Mutating a minibinder against fimbrin

The target is fimbrin, an actin-bundling protein, possibly represented here by a single domain: MPVDYINNWLRDDEDVQKMLPIDSASDAIFEVVKDGILLCKMINAAVPNTIDRRTINLTKLSLYTKHENCILALNSAKSIGCCIVNIGAEDITKGKEHLILGLLWQVIRIGLFAKIDLAEVPGLVRLLRDGETIEDLRALSPEDLLIRWVNYHLEQDGKTLLIGRNKLIHNSVH

The starting binder has 64 residues: MSKSEVLDEVAKHLKEEVDALDEIQKRAPIVSDNSKEEIYLLFEKLFKFADYFNQYLKILEAEQ

This is the structural model for those sequences.
């Protein structure tokens, strides 16, 4: 579940240690995110050095400084590839559950796929199609490389991943 | 589980994840428009996929 993942992911972060562990059996996550600090730290865990720690309001929090943190988190999430449409800082500070979950999902997905680096998997050359080079494979996004890898395996078993698939969700904003 | 079995589970879960994403995108192209239930389903598929895939990568590394 997402709360258990966050607790493990940020367990060594000095600025959020006192918030952790978040109770996964309750709605505590929707209260904990309201000051924007956890979100900023998750974004930095997903893509290191996205947010300068000095820009995060870590002490003496007010409604204004929490709102500033949430704006910083939303802008930074957008910069790393999240789709930030129909969600604003007030949605976070008011605890709007499906909007917060959607944002959490996008950030966690980016961080998780960043840890899955198929370019380092032995046998990458097996994924080449006629006319491709290794550089062509390395130019694929992690998601496209994963799809290529699965399609290769399915083809070896006499199966195909279906054609006509649209881009993965983070790639779909017009 | 054997390498082949783990790979089959990874492929199965990736296909399920992509199929679920395709269905959700048809109804709500932006993730923030999805219901809580749809988003929890996406989390379940993502974490299951990642678990099997990390297990497979560790098996590959151990063969070195």
């Amino acid at each position: 579940m997402p709360v258990d993942y966050i607790n493990n992911w940020l367990r060594d972060d000095e600025d959020v240690q006192k918030m952790l562990p978040i109770d996964s059996a309750s709605d505590a996550i929707f209260e904990v995110v309201k000051d924007g600090i956890l979100l900023c730290k998750m974004i930095n865990a997903a893509v290191p050095n996205t947010i300068d720690r000095r820009t995060i309001n870590l002490t003496k929090l007010s409604l204004y400084t929490k709102h500033e943190n949430c704006i910083l988190a939303l802008n930074s999430a957008k910069s790393i590839g999240c789709c930030i449409v129909n969600i604003g800082a007030e949605d976070i500070t008011k605890g709007k559950e499906h909007l917060i979950l959607g944002l959490l999902w996008q950030v966690i997905r980016i961080g998780l796929f960043a840890k899955i680096d198929l370019a380092e998997v032995p046998g990458l050359v097996r994924l080449l199609r006629d006319g491709e080079t290794i550089e062509d494979l390395r130019a694929l996004s992690p998601e496209d490389l994963l799809i290529r890898w699965v399609n290769y395996h399915l083809e070896q078993d006499g199966k195909t991943l279906l054609i006509g698939r649209n881009k993965l969700i983070h790639n779909s904003v017009h | 589980m054997s390498k082949s079995e783990v790979l089959d589970e990874v492929a199965k879960h990736l296909k399920e994840e992509v199929d679920a994403l395709d269905e959700i995108q048809k109804r709500a192209p932006i993730v923030s428009d999805n219901s809580k239930e749809e988003i929890y389903l996406l989390f379940e598929k993502l974490f299951k996929f990642a678990d099997y895939f990390n297990q497979y990568l560790k098996i590959l590394e151990a063969e070195q």

The site is mostly helical. It includes nonpolar target residues such as Leu101, Trp105, Leu112, Phe113, Leu146 and Trp149, and charged ones such as Glu97, Glu143, Asp157 and Arg165. The binder meets it with two helices joined by a loop. Every structure and binding effect here comes from computation, so each is presumably a reasonable guess, but none is a measurement. Each trial mutates the baseline, the best binder so far.

1. Problem: We mutate leucine 7 to alanine in the first helix and leucine 46 to glutamine in the second. Leu7 has no stable partner, while Leu46 rests against target Arg109, Leu112 and Phe113. Might this variant be expected to bind more poorly? Solution: Yes, poorer binding is expected, and the baseline stays. The binder shifts, Ala7 grazes target Val150 and His153, and Gln46 trades target Phe113 for Trp105. A polar amide probably suits this greasy patch less well than leucine, though either mutation could contribute.

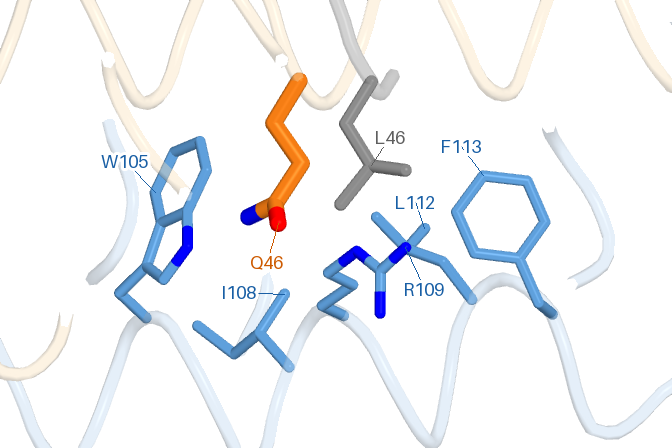
Leucine 46 to glutamine near target Trp105, Arg109, Leu112 and Phe113, with the old side chain gray, the new one orange and target residues blue. Here and below, any dashes link polar atoms that lie close in one sampled model; the text counts only contacts that most of the models share.

2. Problem: In the second helix, we mutate phenylalanine 53 to tryptophan and tyrosine 56 to aspartate. Phe53 sits among target Ile116, Leu118, Leu146 and Trp149, and Tyr56 also leans on Trp149. Would the pair be worth keeping? Solution: No, predicted binding declines. Trp53 keeps the same neighbors, but Asp56 loses touch with the target and the binder moves. Losing an aromatic partner for target Trp149 may be the cost, or the larger ring at 53 may fit awkwardly.

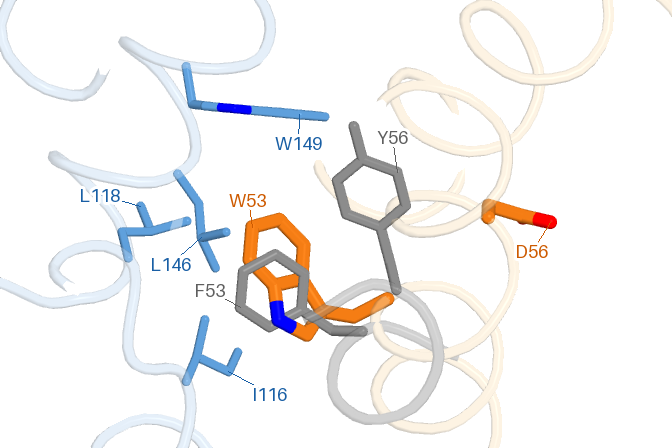
Phenylalanine 53 to tryptophan and tyrosine 56 to aspartate, with target Ile116, Leu118, Leu146 and Trp149.

3. Problem: We mutate glutamate 38 to aspartate, at a second-helix position with no lasting target contact. Is predicted binding enhanced? Solution: Yes, enhanced, and Asp38 joins the baseline. It makes no lasting contact either. Elsewhere, binder Ser32 moves its hydrogen bond from the backbone of target Val85 to Asn86, and binder Leu46 gains target Trp105. The effect may be indirect, as the contacts offer no clear explanation.

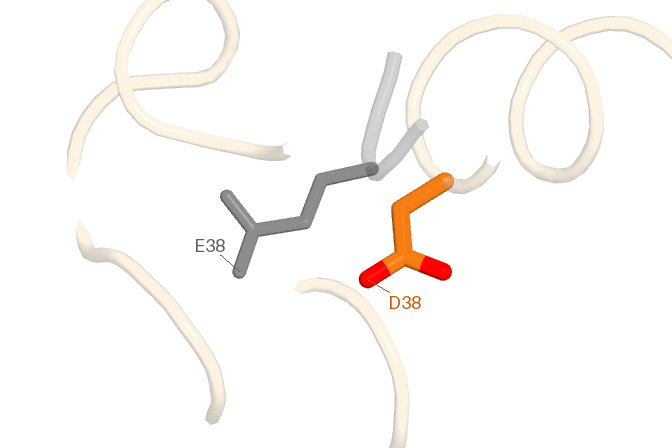
Glutamate 38 to aspartate, with no target residue close enough to draw.

4. Problem: We mutate aspartate 8 to glutamate in the first helix and phenylalanine 47 to isoleucine in the second. Asp8 just brushes target Lys159, while Phe47 nestles against target Met1, Pro2, Tyr5 and Ile108. What happens to binding? Solution: It is predicted to get much weaker, so neither is kept. The binder has no reliable placement from which to read new contacts. Branched isoleucine may be a poor substitute for the broad ring, but Glu8 cannot be ruled out.

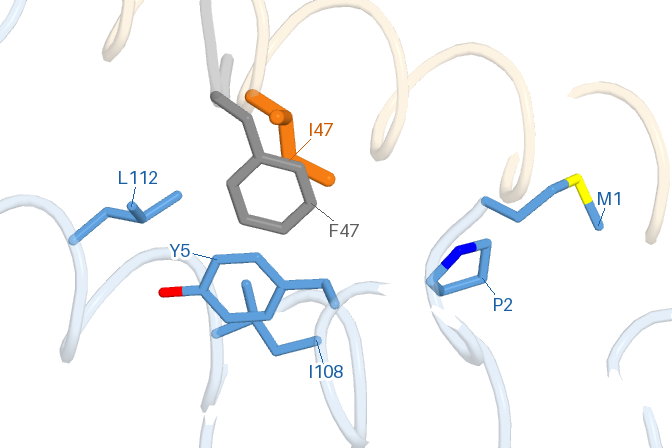
Phenylalanine 47 to isoleucine, with target Met1, Pro2, Tyr5, Ile108 and Leu112.

5. Problem: We mutate asparagine 34 to phenylalanine in the loop and isoleucine 39 to leucine in the second helix. Asn34 skims target His98, and Ile39 lies against target His98 and Leu101. Is predicted binding stronger or weaker? Solution: Stronger, and both enter the baseline. Phe34 still only skims His98, while Leu39 adds target Gly102. Leucine favors helices and may fit better over the space that glycine leaves, although this trial cannot divide the credit.

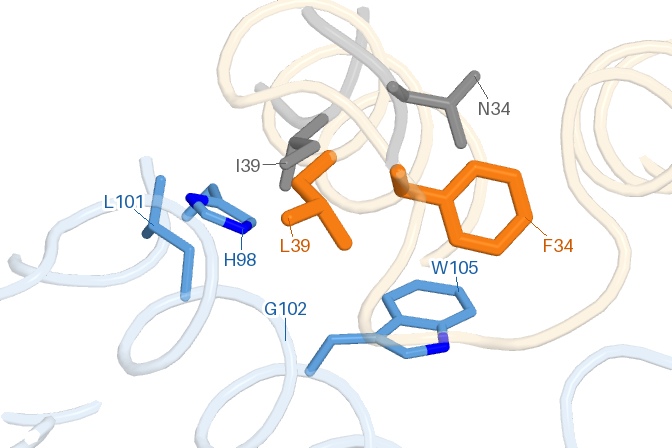
Isoleucine 39 to leucine and asparagine 34 to phenylalanine, with target His98, Leu101, Gly102 and Trp105.

6. Problem: We mutate phenylalanine 47 to leucine, where the ring touches target Met1, Pro2, Tyr5 and Ile108. Might this variant be expected to bind more poorly? Solution: Yes, far poorer binding is expected, and Phe47 stays. Of those partners, Leu47 retains only Tyr5. In this baseline, a shorter, branched side chain apparently cannot stand in for the ring, even though both are hydrophobic.

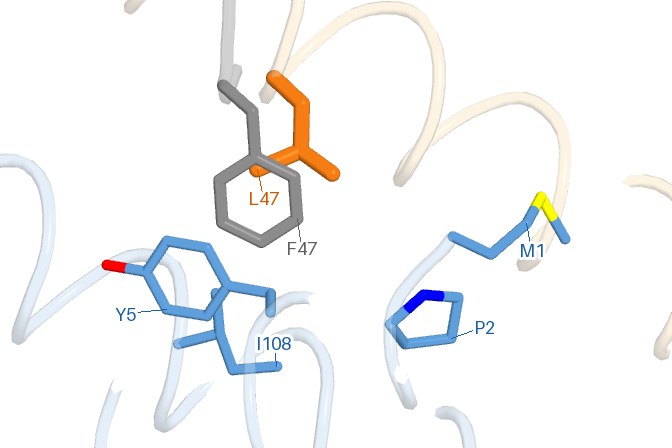
Phenylalanine 47 to leucine, with target Met1, Pro2, Tyr5 and Ile108.

7. Problem: We mutate glutamate 17 to tyrosine in the first helix, where Glu17 has no consistent target partner. Would this be worth keeping? Solution: Yes, predicted binding improves greatly, and Tyr17 joins the baseline. It lies against target Phe113 and Glu143 and hydrogen-bonds to target Trp105 and Glu143. The binder also shifts, bringing its Ser4 and Leu7 onto the target. Tyrosine likely suits this mixed surface because its ring covers nonpolar atoms while its hydroxyl can both donate and accept hydrogen bonds.

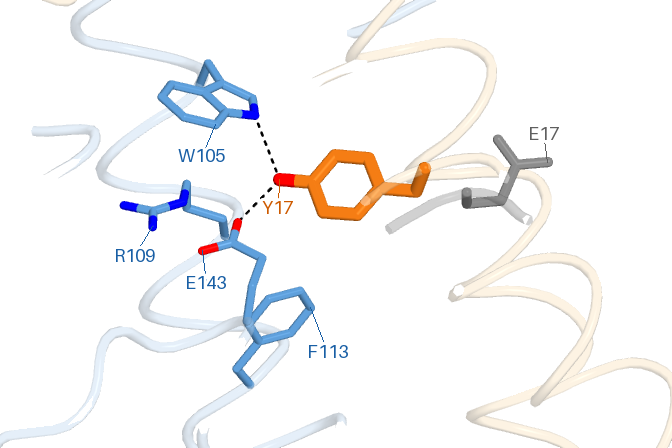
Glutamate 17 to tyrosine, with the old binder laid onto the new pose, beside target Trp105, Arg109, Phe113 and Glu143.

8. Problem: We mutate proline 29 to glutamate in the loop and phenylalanine 47 to methionine. Pro29 has no regular partner, and Phe47 still meets target Met1, Pro2, Tyr5 and Ile108. Is predicted binding enhanced? Solution: No, it is essentially unaltered, and the baseline stands. Glu29 stays clear of the target, and Met47 retains only Tyr5, just as leucine did, so these contacts do not explain the milder outcome. Perhaps flexible methionine fits more easily, or the baseline with Tyr17 is more forgiving. Glu29 could also play a part.

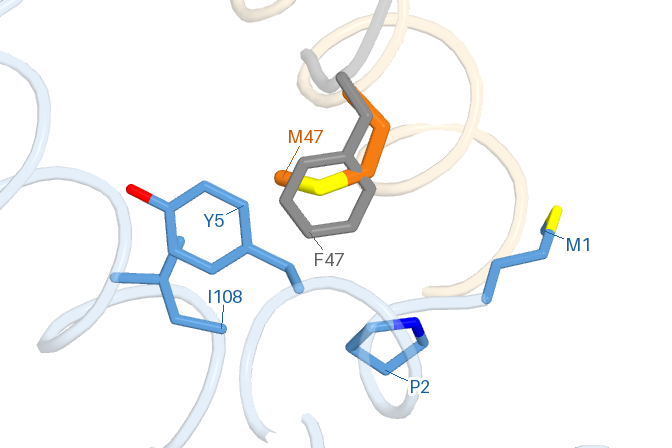
Phenylalanine 47 to methionine, with target Met1, Pro2, Tyr5 and Ile108.

9. Problem: We mutate lysine 26 to isoleucine, at a first-helix position with no persistent target contact. What happens to predicted binding? Solution: It is roughly unchanged, and Lys26 stays. Ile26 finds no partner either. A hydrophobic side chain presumably offers little when it has no target surface to cover.

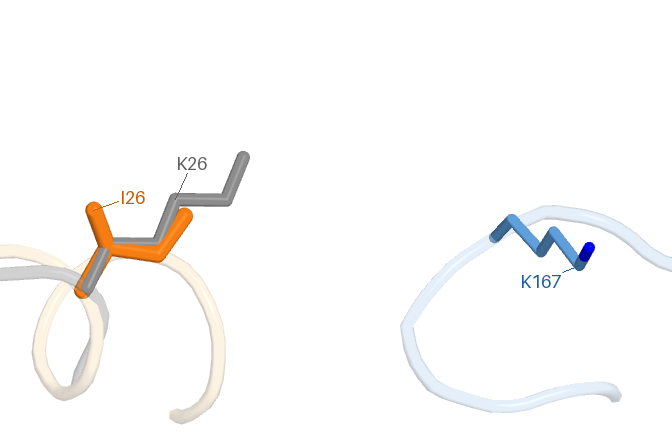
Lysine 26 to isoleucine, with target Lys167.

10. Problem: In the first helix, we mutate serine 4 to proline and aspartate 22 to asparagine. Ser4 hydrogen-bonds to target Asp157 and Lys159, and Asp22 forms a salt bridge with target Arg165. Is predicted binding stronger or weaker? Solution: Neither; it is about equal, so we keep the baseline. Both new residues only graze those partners, and the hydrogen bonds and salt bridge disappear. Such polar links at the edge of an interface may be worth little because water competes for them.

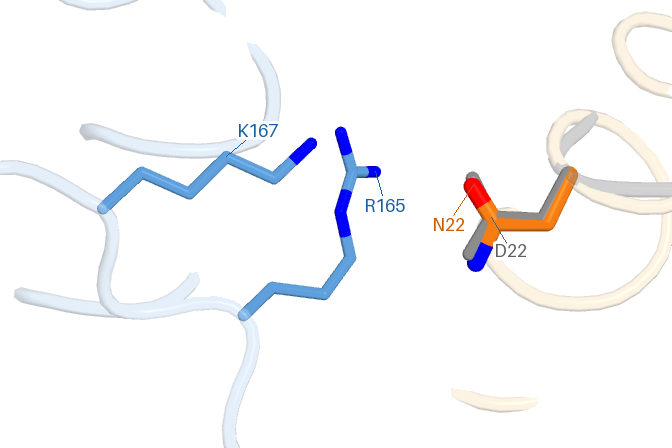
Aspartate 22 to asparagine, with target Arg165 and Lys167.

11. Problem: We mutate tyrosine 40 to phenylalanine in the second helix, where Tyr40 rests on target Leu101. Might this variant be expected to bind more poorly? Solution: No, binding should be similar, and Tyr40 remains. Phe40 keeps the contact with Leu101, which suggests that the hydroxyl adds little here.

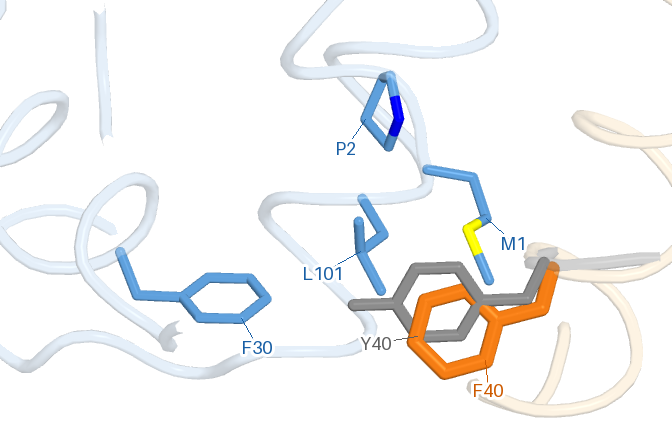
Tyrosine 40 to phenylalanine, with target Met1, Pro2, Phe30 and Leu101.

12. Problem: We mutate phenylalanine 49 to tryptophan in the second helix, where Phe49 touches target Leu112, Phe113 and Leu146. Would this be worth keeping? Solution: Not especially; predicted binding barely changes, and we leave it out. Trp49 holds both target leucines, but it and binder Tyr17 lose target Phe113. The larger ring seems to be accommodated without improving the fit.

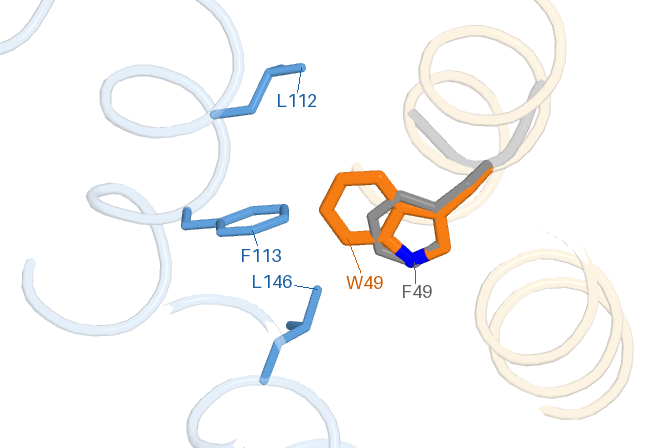
Phenylalanine 49 to tryptophan, with target Leu112, Phe113 and Leu146.

13. Problem: We mutate alanine 11 to valine in the first helix and phenylalanine 34 to valine in the loop. Ala11 sits against target Leu154 and Ile163, and Phe34 now touches target Trp105. Is predicted binding enhanced? Solution: No, it is essentially unaltered, and neither is adopted. Val11 keeps Leu154 and exchanges Ile163 for target Leu162, while Val34 leaves Trp105 and just brushes target His98. Unless the effects cancel, position 11 tolerates a little more bulk and position 34 needs no ring.

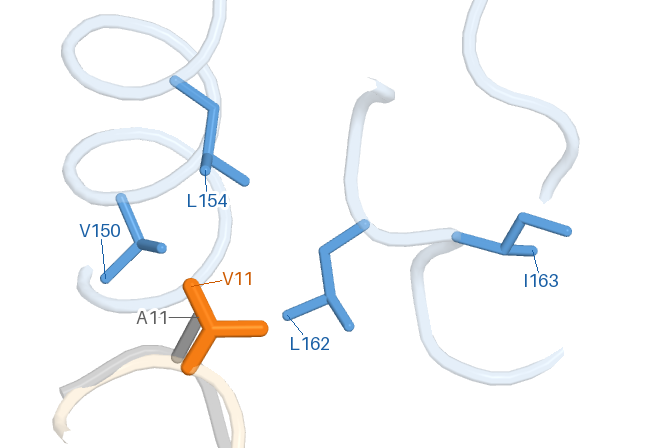
Alanine 11 to valine, with target Val150, Leu154, Leu162 and Ile163.

14. Problem: We mutate serine 4 to glycine, where the serine hydrogen-bonds to target Asp157 and Lys159. What happens to predicted binding? Solution: Nothing much; it is roughly unchanged, and Ser4 stays. Gly4 loses those bonds and makes only glancing contact. Together with the proline variant, this suggests the bonds are dispensable.

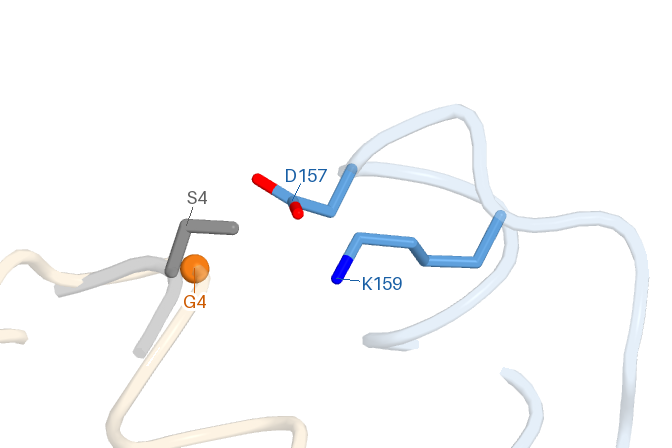
Serine 4 to glycine, with target Asp157 and Lys159.

15. Problem: We mutate leucine 7 to alanine and phenylalanine 34 to tyrosine. Leu7 now lies against target His153, Leu154 and Asp157, and Phe34 against target Trp105. Is predicted binding stronger or weaker? Solution: Neither; it is about equal, and the baseline holds. Tyr34 keeps Trp105, while Ala7 scarcely reaches the target. New polar links from binder Lys3 and Tyr56 to target Asp157 may compensate. This tolerance of Ala7 hints that Gln46 was the trouble in trial 1, although the baselines differ.

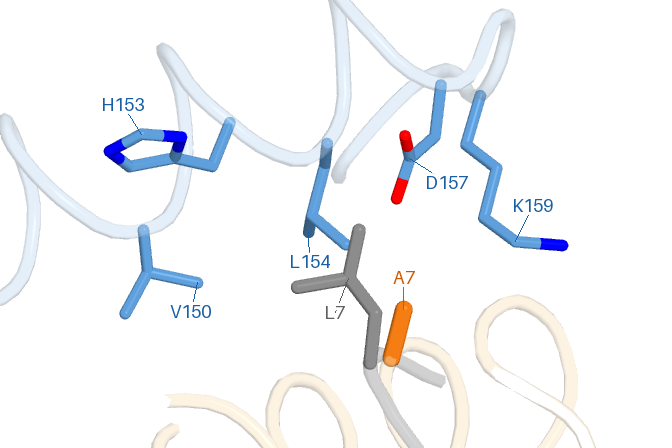
Leucine 7 to alanine, with target Val150, His153, Leu154, Asp157 and Lys159.

16. Problem: We mutate leucine 60 to methionine in the second helix, where Leu60 meets target Trp149 and His153. Might this variant be expected to bind more poorly? Solution: No, binding should be similar, and Leu60 stays. Met60 keeps both partners and adds target Val121, which binder Gln64 gives up. Either nonpolar side chain appears to cover this patch adequately.

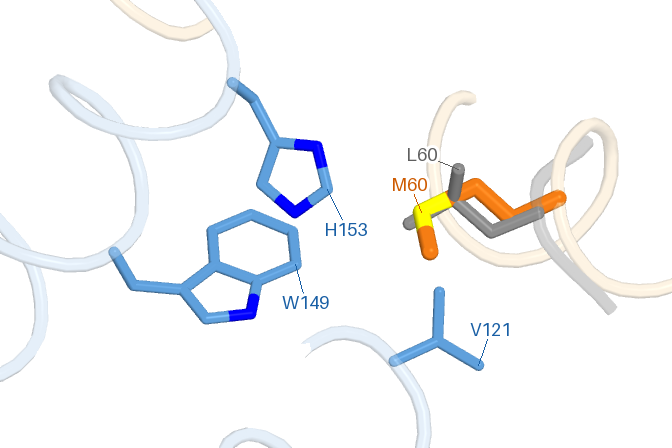
Leucine 60 to methionine, with target Val121, Trp149 and His153.

The best design overall is the baseline from trial 7. It carries glutamate 17 to tyrosine, asparagine 34 to phenylalanine, glutamate 38 to aspartate and isoleucine 39 to leucine. Its interface is modelled with confidence, and it is predicted to bind far better than the start.

Its sequence is: MSKSEVLDEVAKHLKEYVDALDEIQKRAPIVSDFSKEDLYLLFEKLFKFADYFNQYLKILEAEQ

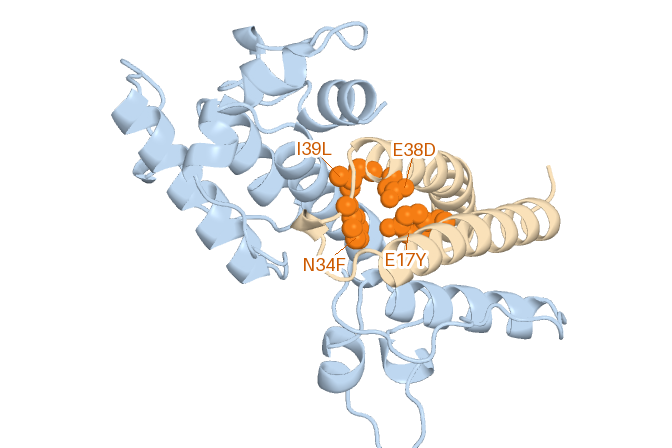
The whole final complex, with the target pale blue, the binder pale orange and the side chains that differ from the start as orange spheres.

What does this target want from a binder? The predictions favor a broad nonpolar face on the second helix. Binder Leu39 and Phe43 cover the region around target Leu101 and Trp105, Leu46 and Phe49 meet target Leu112 and Phe113, and Phe53, Tyr56 and Leu60 gather around target Trp149. At binder position 47, phenylalanine is the safest choice for the patch around target Pro2 and Tyr5, with methionine tolerated in one paired trial.

On the first helix, the clearest preference is for tyrosine at 17, pairing a ring against target Phe113 with hydrogen bonds to target Trp105 and Glu143. Aspartate is also favored at binder position 38, for reasons that remain unclear. Binder positions 4, 22, 26 and 34 appear permissive, and extra bulk at 49 brings no predicted gain.

The predictions argue against leucine at binder position 47. More tentatively, because each came with a second mutation, they also discourage isoleucine at 47, glutamine at 46, and tryptophan at 53 combined with aspartate at 56.